# Mutating an antibody Fv against a Nocardia HTH domain protein

The binder, an antibody Fv, covers a largely helical, glutamate-rich surface of a helix-turn-helix (HTH) domain-containing protein from Nocardia, together with the target's C-terminal tail. All structures here are computed, and every gain, loss or lack of effect is an estimate, not a measurement.

Target sequence: MALTETKAKVLGALAESERRLTVRELSELTELSERVADQDAAELERSGLAQGNGRGYRITGAGRALASKPVYREYGR

Starting design: VH: QVQLVESGGGVVQPGRSLRLSCAASGFTLSDYYMHWVRQAPGKGLEWVAVIIGDDGKTSYIESVKGRFTISRDNSKNTLYLQMNSLRVEDTAVYYCALTISGGGINSYNWGQGTLVTVSS VL: DVVMTQSPLSLAVTLGQPASISCRSTQSVKDVLGNSRLNWFQQRPGQSPRRLIYKVSNRDSGVPDRFSGSESGTDFTLKISRVEAEDVGLYYCMQNRDGPATFGQGTKVEIK

The predicted pose of the binder on its target:
């Protein structure tokens, strides 16, 4: 269940958003390369923590619950 | 855990070159935007350059374009700043930085800096 | 480029008293989520800069709660509720939303 640092940054950005975020937006918000932001968002989706389509990613209920835990809260503020 | 250590500073004459190194540990350098920031003696902080992830996109302040090149060696997890055609006004302590915005466990780190002095 | 303007540039404060530093940007520094990408850095004498606050009001880990930040439009404020001896040094605001990242001129905080 523990997230890597870069996945925690991506989840935090998604948790803060009320809309889908593109990979480019995730990269800019997290200061991660687009390749890492894309890879992490896809892994979060495979874990049920995010949901993606052709217009980007949004957080799921499970993702929001994880992002709210104290250890991850810093990434979304 | 996350560490950045700059090296390669020194005293050089105008027009000469230096290469600064920043050895990174505790994270994979190519996953992040990596920055160089400098501070002239008695002056404020000035952002110099960024390299964005493993696709190698870069950006520079205008005063160093064409003279400075930011790069990295992923096998050594090391960031570089190649400084050519140095001028007296390039005299500064140079810092490398992991990120300059955002939260999280590894969200911020600067090295100790390395001094570059350009003088006759 | 976004210009960041700090005031005052020098501040002498009695130990235990509050200090306030202002920073103004020439343009909005809000990201796509609506957060201002405005940061505060501290540089103690002889040390590397240390980030205190990111996105206006979020303290970094290990930063005492006597430091706080706020915004009003393009005006930003760092407050130190009770200045301590270790708070002596230079303070910079910095934006990293638009164009090259830019810093304010710095504010020197001293104990009088």
């Amino acid at each position: 269940m523990a997230l890597t640092e870069t996945k925690a940054k991506v989840l935090g950005a998604l948790a803060e958003s009320e809309r889908r975020l593109t990979v480019r937006e995730l990269s800019e918000l997290t200061e991660l390369s687009e390749r890492v932001a894309d890879q992490d968002a896809a892994e979060l989706e495979r874990s049920g923590l995010a949901q993606g389509n052709g217009r980007g990613y949004r957080i799921t209920g499970a993702g929001r619950a994880l992002a709210s835990k104290p250890v991850y809260r810093e990434y979304g503020r | 855990q996350v560490q950045l250590v700059e090296s390669g500073g020194g005293v050089v004459q105008p027009g000469r070159s230096l290469r600064l190194s920043c050895a990174a540990s505790g994270f994979t350098l190519s996953d992040y935007y990596m920055h160089w920031v400098r501070q002239a003696p008695g002056k404020g902080l000035e952002w110099v350059a960024v390299i964005i992830g493993d696709d190698g996109k870069t950006s520079y302040i205008e005063s160093v374009k064409g003279r400075f090149t930011i790069s990295r060696d992923n096998s050594k997890n090391t960031l570089y700043l190649q400084m050519n055609s140095l001028r007296v006004e390039d005299t500064a302590v140079y810092y490398c930085a992991l990120t300059i915005s955002g939260g999280g466990i590894n969200s911020y780190n600067w090295g100790q800096g390395t001094l570059v002095t350009v003088s006759s | 480029d976004v210009v960041m303007t700090q005031s005052p540039l020098s501040l002498a404060v009695t130990l235990g008293q509050p200090a306030s530093i202002s920073c103004r940007s020439t343009q909005s520094v809000k990201d796509v989520l609506g957060n201002s990408r405005l940061n505060w850095f501290q540089q103690r004498p002889g040390q590397s800069p240390r980030r205190l606050i990111y996105k206006v009001s979020n303290r970094d880990s290990g930063v005492p709660d006597r430091f706080s930040g706020s915004e009003s439009g393009t005006d930003f404020t760092l407050k130190i509720s009770r200045v301590e001896a270790e708070d002596v040094g230079l303070y910079y605001c910095m934006q990293n939303r638009d164009g090259p990242a830019t810093f304010g001129q710095g504010t020197k905080v001293e104990i009088k």

Numbering is sequential along each chain, not by an antibody scheme. Binder residues are labelled heavy or light, and all others belong to the target. Each variant is made from, and compared with, the baseline: the best design so far.

## The heavy-chain loops and the target's central stretch

The first variant combines heavy Asp31→Met, heavy Asp54→Arg and heavy Gly104→Ala. Heavy Asp31 hydrogen-bonds backbone to backbone with Ser33 and packs on Val36, heavy Asp54 forms a salt bridge with Arg35, and heavy Gly104 grazes Glu5, Glu74 and Tyr75. Predicted affinity is lower. The binder shifts to a different pose in which the new residues make little contact, plausibly because an arginine replaces the acidic partner of Arg35.

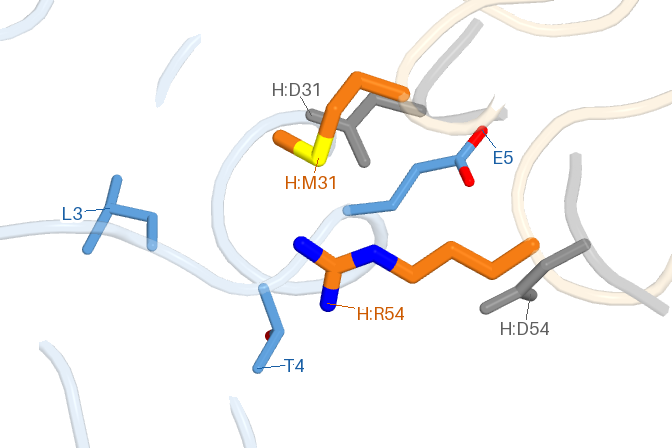
Heavy Asp31→Met and Asp54→Arg near target Leu3, Thr4 and Glu5, with the old binder laid onto the new pose (old side chains gray, new orange, target blue). Only one of the repeated predictions is pictured each time, with dashes for its possible hydrogen bonds; the text goes by what most predictions agree on, which may be fewer bonds.

Heavy Ser101→Arg lengthens a residue that only brushes Glu31. The mutation is predicted to be tolerated, with no clear gain. The arginine forms a salt bridge with Glu31 and bonds to the Glu28 backbone, but lost contacts with Leu29 and Tyr75 may offset this. It is not kept.

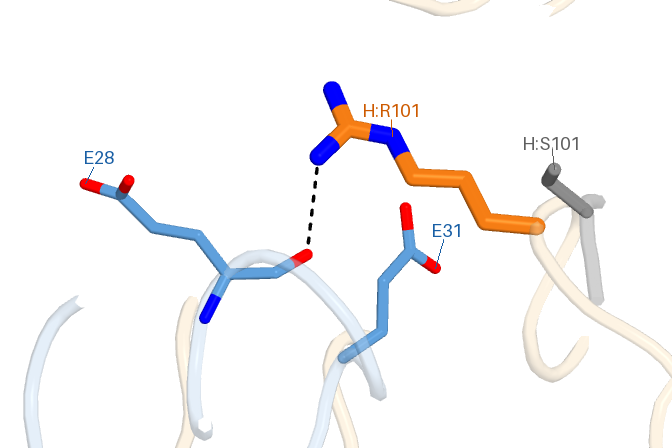
Heavy Ser101→Arg with target Glu28 and Glu31.

Heavy Tyr33→Glu comes with heavy Ile100→Tyr. Heavy Tyr33 hydrogen-bonds to Ser27 and the Glu31 backbone and packs on Glu31 and Leu32, while heavy Ile100 skims Glu31. The pair is computed to be unfavorable. The new tyrosine packs on Lys9, Thr30 and Glu31, but the glutamate loses Ser27 and Leu32 and likely repels Glu31, whose bond with heavy His35 disappears.

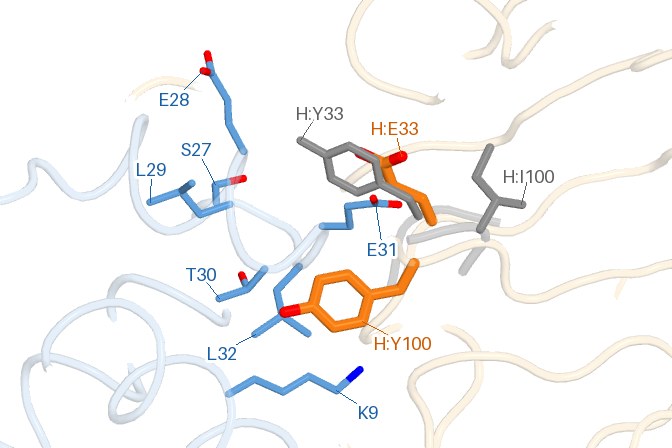
Heavy Tyr33→Glu and Ile100→Tyr with target Lys9 and Ser27 through Leu32.

The next variant carries heavy Tyr32→Leu, light Leu33→Ala and light Arg37→Leu. Heavy Tyr32 rests on Thr6 and Leu32, light Leu33 sits among Glu16, Ser17, Leu21 and Leu29, and light Arg37 packs on Leu29 and bonds to its backbone. The set is predicted to be severely damaging. No reliable pose emerges, perhaps because both chains give up packing at once.

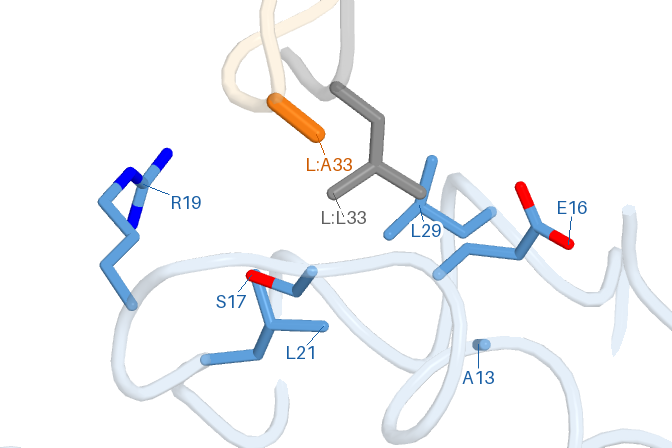
Light Leu33→Ala with target Glu16, Ser17, Leu21 and Leu29.

Heavy Tyr32→Pro replaces the same ring over Thr6 and Leu32, alongside light Tyr54→Arg at a framework position that bonds to the Glu74 backbone. Predicted affinity is far lower, and the pose is again uncertain. Proline removes the aromatic surface and may distort CDR-H1, though this variant cannot separate the two mutations.

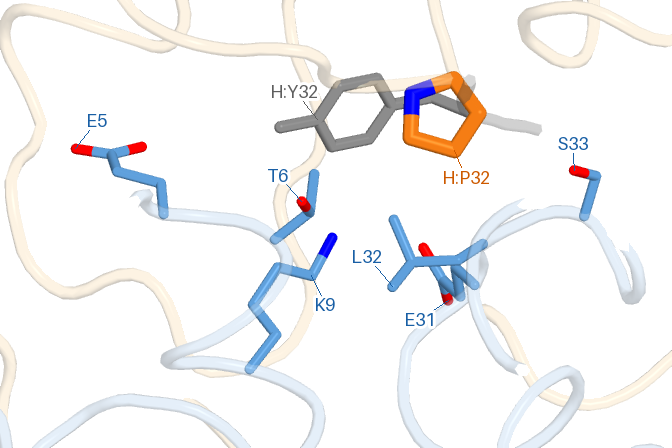
Heavy Tyr32→Pro with target Thr6, Lys9 and Leu32.

Heavy Tyr33→His, heavy Gly103→Asp and light Arg59→Gln alter, respectively, the tyrosine spanning Ser27, Glu31 and Leu32, a glycine whose backbone bonds to Lys9, and a marginal contact with Arg77. Together they are predicted to be harmful. The aspartate forms a salt bridge with Lys9 and the glutamine has no steady partner. The histidine retains only packing on Glu31, and heavy His35 and Thr99 lose that residue, suggesting a weakened core.

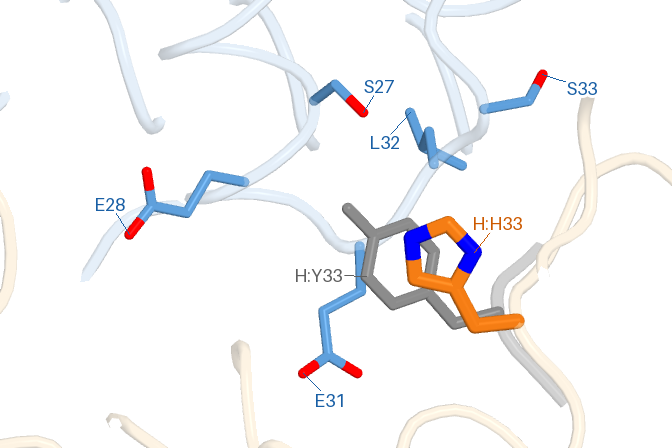
Heavy Tyr33→His with target Ser27, Glu31 and Leu32.

## The rim of the site and the target's tail

Heavy Lys57→Arg changes a CDR-H2 residue with no steady target contact. It is predicted to be advantageous and enters the baseline. The arginine lies near the like-charged Arg24, which does not explain the gain, although its broad guanidinium group might also reach the nearby Glu34.

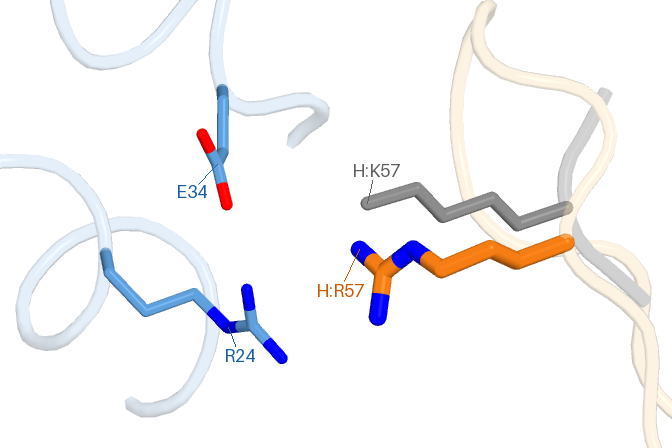
Heavy Lys57→Arg with target Arg24 and Glu34.

Heavy Tyr32→Pro returns with light Tyr54→Asp, replacing the tyrosines that contact Thr6 and Leu32 and the Glu74 backbone. This combination is computed to be strongly unfavorable. The proline only grazes Glu31, the aspartate holds no contact, and heavy Asn106 leaves Glu5. Neither small side chain appears able to fill its tyrosine's place.

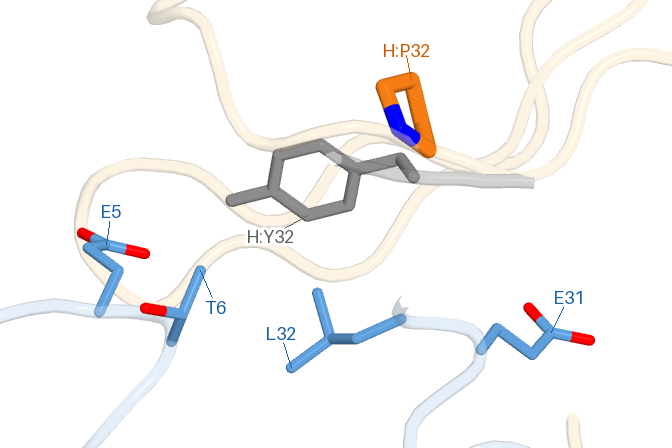
Heavy Tyr32→Pro with target Glu5, Thr6, Glu31 and Leu32.

Light Val32→Ser replaces a residue packed on Leu29, while light Tyr54→Arg revisits the partner of the Glu74 backbone. Predicted affinity is higher, and both mutations are carried forward. The serine's backbone bonds to Arg19, and the arginine to the Arg77 backbone, where a long hydrogen-bond donor plausibly suits the exposed tail. Their shares of the gain are unknown, but the result points to heavy Pro32 as the problem in the earlier pairing with light Arg54.

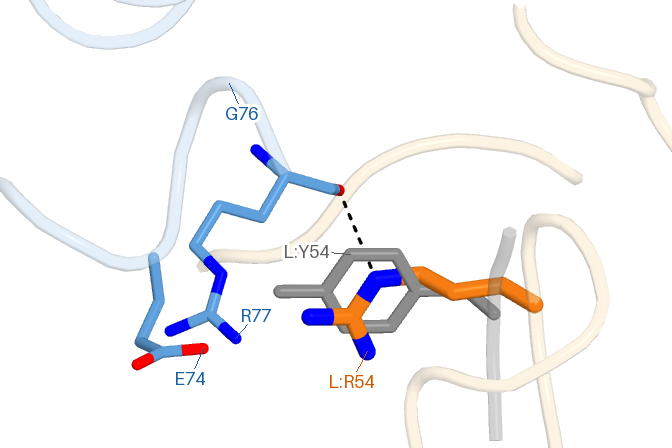
Light Tyr54→Arg with target Glu74, Gly76 and Arg77.

## Around target Arg35 and Glu31

Heavy Asp54→Gln neutralizes a residue that packs on Arg35 and forms a salt bridge with it. The mutation is predicted to be damaging. Glutamine keeps the packing but not the bridge, and a bridge from heavy Asp31 to Arg35 also disappears. The negative charge therefore seems to matter here.

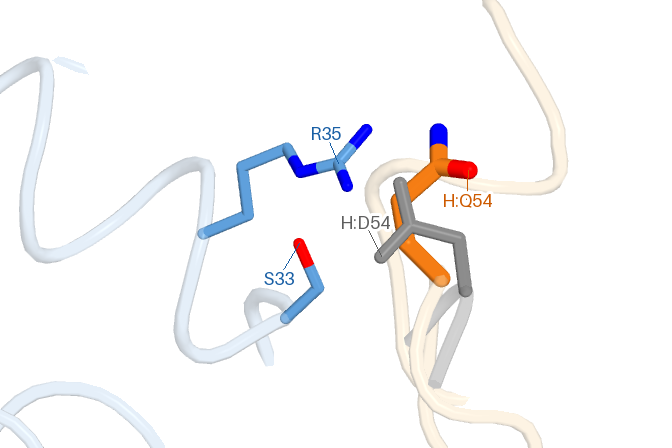
Heavy Asp54→Gln with target Ser33 and Arg35.

Heavy Ser30→Glu adds an acid where serine lightly touches Ser33 and Arg35. Predicted affinity is lower, even though the glutamate forms a salt bridge with Arg35. The contacts do not explain this; possibly Arg35 already has enough acidic partners.

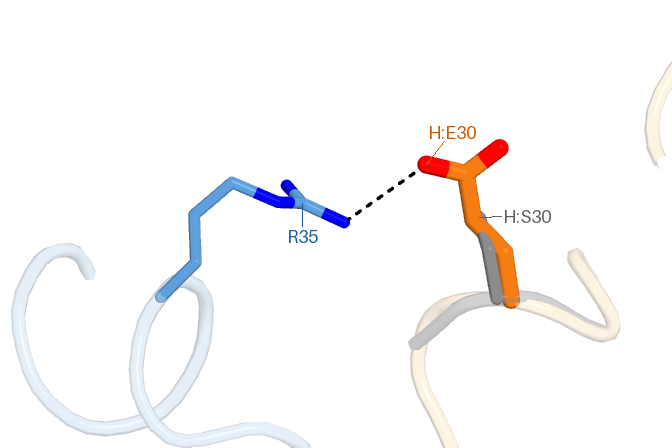
Heavy Ser30→Glu with target Arg35.

Heavy Tyr33→Leu, at the contact with Ser27, Glu31 and Leu32, is paired with heavy Gly102→Gln, where glycine has no steady partner. The variant is predicted to be very harmful. Leucine keeps the packing and backbone bond but loses Ser27, and glutamine packs on Glu5. Heavy Gly103 switches from Lys9 to Tyr75, and heavy Thr99 replaces heavy His35 in bonding to Glu31. Both the missing hydroxyl and a rearranged CDR-H3 may contribute.

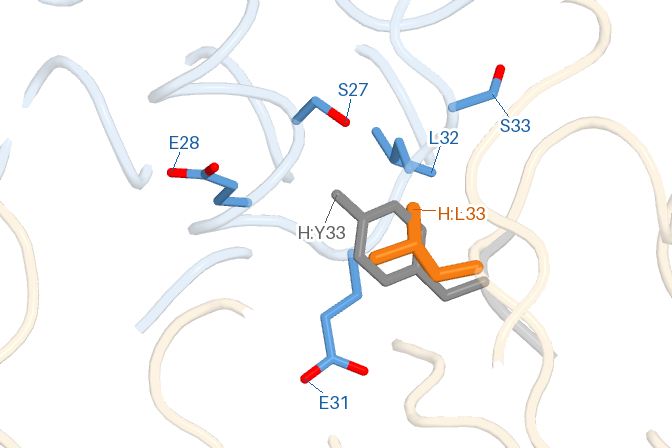
Heavy Tyr33→Leu with target Ser27, Glu31 and Leu32.

Heavy Thr99→Tyr enlarges a residue packed against Glu31. The change is computed to be unfavorable. The tyrosine makes only glancing contact with Glu31, suggesting that a bulky ring fits poorly where threonine sits.

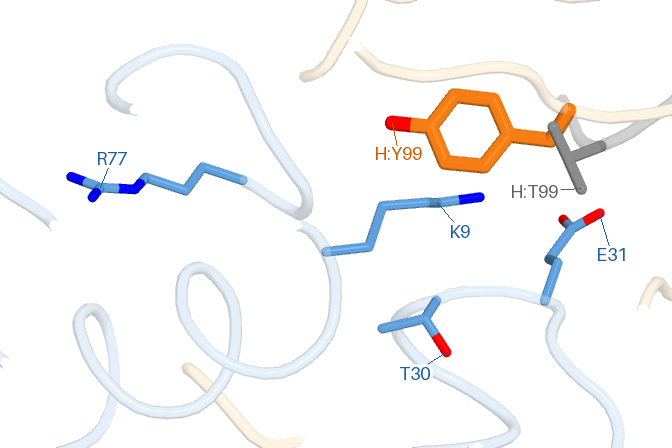
Heavy Thr99→Tyr with target Lys9, Thr30 and Glu31.

Heavy Thr99→Leu changes that Glu31 contact again, together with heavy Arg57→Thr. In the current baseline, heavy Arg57 lies near Arg24 and forms a salt bridge with Glu34. Predicted affinity is much lower, with no dependable pose. Losing the bridge and crowding Glu31 are both plausible causes.

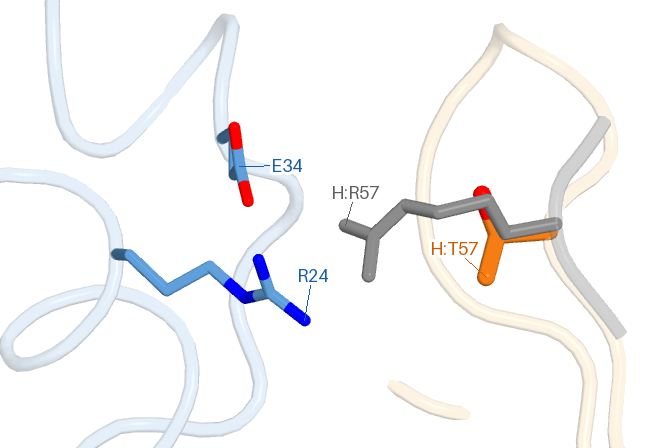
Heavy Arg57→Thr with target Arg24 and Glu34, the variant laid onto the earlier design's pose.

## CDR-H3 and the target's terminal helices

Heavy Gly104→Ser adds a small side chain where glycine skims Glu5, Glu74 and Tyr75. It is predicted to be harmless but no improvement, and is not retained. Serine likewise only brushes Glu5 and Tyr75, so there appears to be room for it but little to gain.

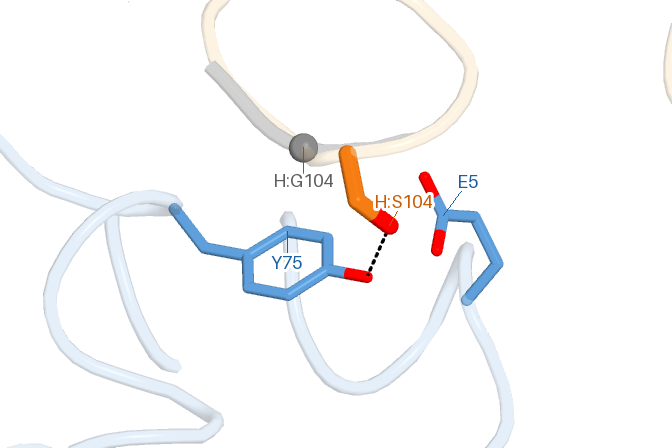
Heavy Gly104→Ser with target Glu5 and Tyr75.

Heavy Ile105→Tyr is combined with light Asn35→Lys and light Asn96→Ser. In this baseline, heavy Ile105 grazes Glu5 and Tyr75, light Asn35 has no steady contact, and light Asn96 just reaches Glu31. The set is predicted to be helpful and becomes the baseline. The tyrosine packs on Glu74 and Tyr75 and bonds to the Val71 backbone, the lysine brushes Glu16, and the serine has no partner. The ring makes the clearest new contacts, but its contribution is not isolated.

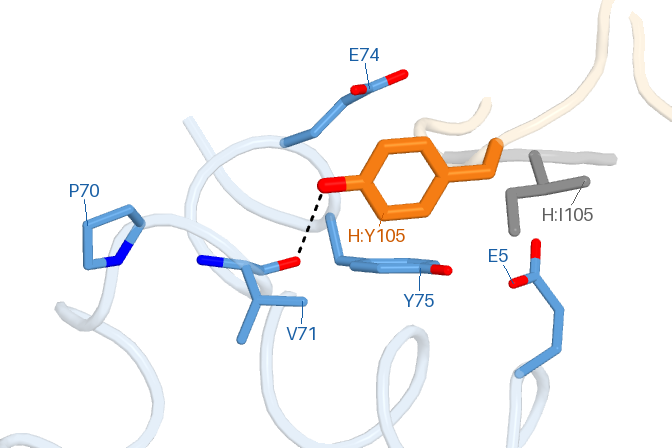
Heavy Ile105→Tyr with target Val71, Glu74 and Tyr75.

Heavy Tyr32→Glu, heavy Gly104→Ser and light Lys35→Arg come together. Heavy Tyr32 now packs on Thr6, Lys9 and Leu32, heavy Gly104 grazes both terminal helices, and light Lys35 brushes Glu16. The variant is predicted to be highly damaging. The glutamate forms a salt bridge with Lys9, which loses its bond to heavy Gly103; the serine skims Tyr75, and the arginine engages Glu16. Since the serine is tolerated alone, the lost aromatic packing is the likeliest cause.

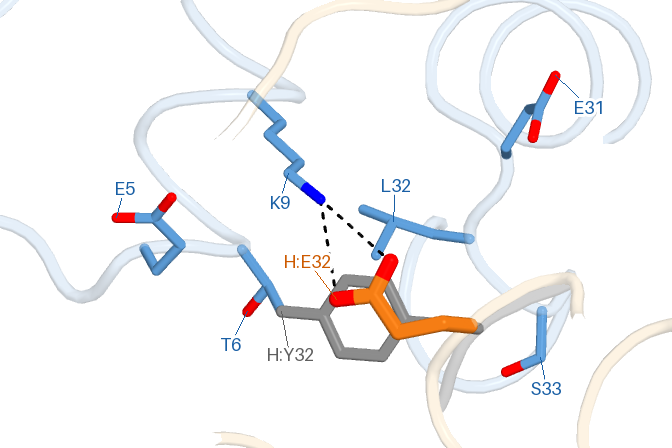
Heavy Tyr32→Glu with target Thr6, Lys9 and Leu32.

Heavy Tyr105→Phe removes the hydroxyl from the ring that bonds to the Val71 backbone and packs on Glu74 and Tyr75. Predicted affinity is about the same, and the baseline keeps tyrosine. Phenylalanine packs on Glu5 instead, while contacts elsewhere are both gained and lost, so the Val71 bond seems dispensable.

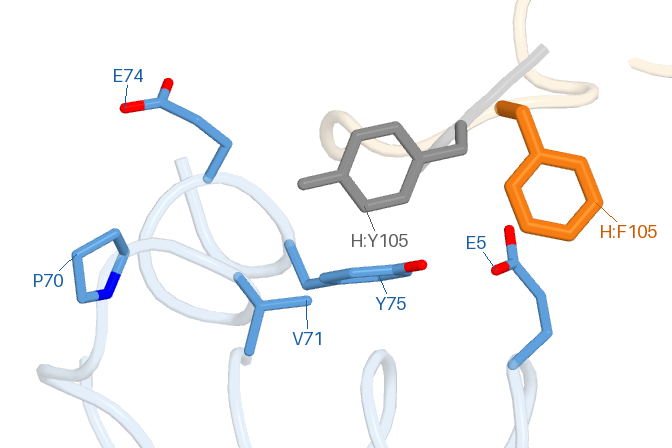
Heavy Tyr105→Phe with target Glu5, Val71, Glu74 and Tyr75.

## What the predictions favor

The best design carries heavy Lys57→Arg and Ile105→Tyr with light Val32→Ser, Asn35→Lys, Tyr54→Arg and Asn96→Ser. Its predicted affinity is far higher than that of the starting design, and its interface is modelled with confidence.

Final design: VH: QVQLVESGGGVVQPGRSLRLSCAASGFTLSDYYMHWVRQAPGKGLEWVAVIIGDDGRTSYIESVKGRFTISRDNSKNTLYLQMNSLRVEDTAVYYCALTISGGGYNSYNWGQGTLVTVSS VL: DVVMTQSPLSLAVTLGQPASISCRSTQSVKDSLGKSRLNWFQQRPGQSPRRLIRKVSNRDSGVPDRFSGSESGTDFTLKISRVEAEDVGLYYCMQSRDGPATFGQGTKVEIK

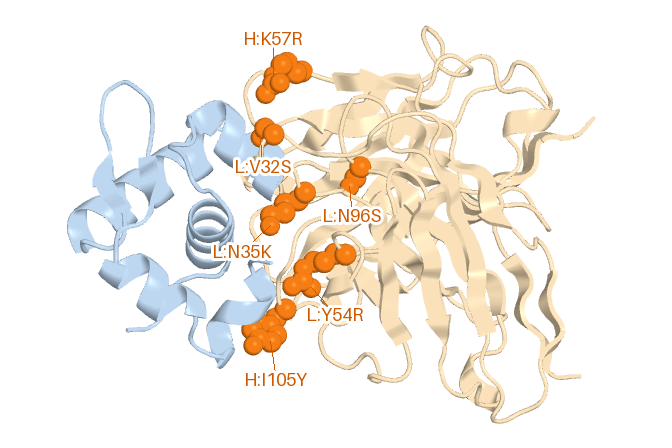
The final complex, with the target pale blue, the binder pale orange and side chains that differ from the start as orange spheres.

At the center, the predictions favor tyrosines at heavy 32, over Thr6, Lys9 and Leu32, and at heavy 33, across Ser27, Glu31 and Leu32. Every variant replacing either fares worse, although each also carries other mutations. Glu31 is best served by polar partners such as heavy His35 and a compact threonine at heavy 99. Light Leu33 and Arg37 cover Leu29, and light Lys55 pairs with Glu16.

At the rim, the models favor an acid at heavy 54 for Arg35 and an arginine at heavy 57 near Glu34. The C-terminal region accommodates an aromatic ring at heavy 105 and an arginine at light 54, which in the final model bonds to the Glu74 backbone; both gains come with other mutations.

The predictions argue against proline at heavy 32, an acid at heavy 33 beside Glu31, bulk at heavy 99 and an extra acid at heavy 30. Above all, they disfavor giving up established packing and hydrogen bonds for a new salt bridge.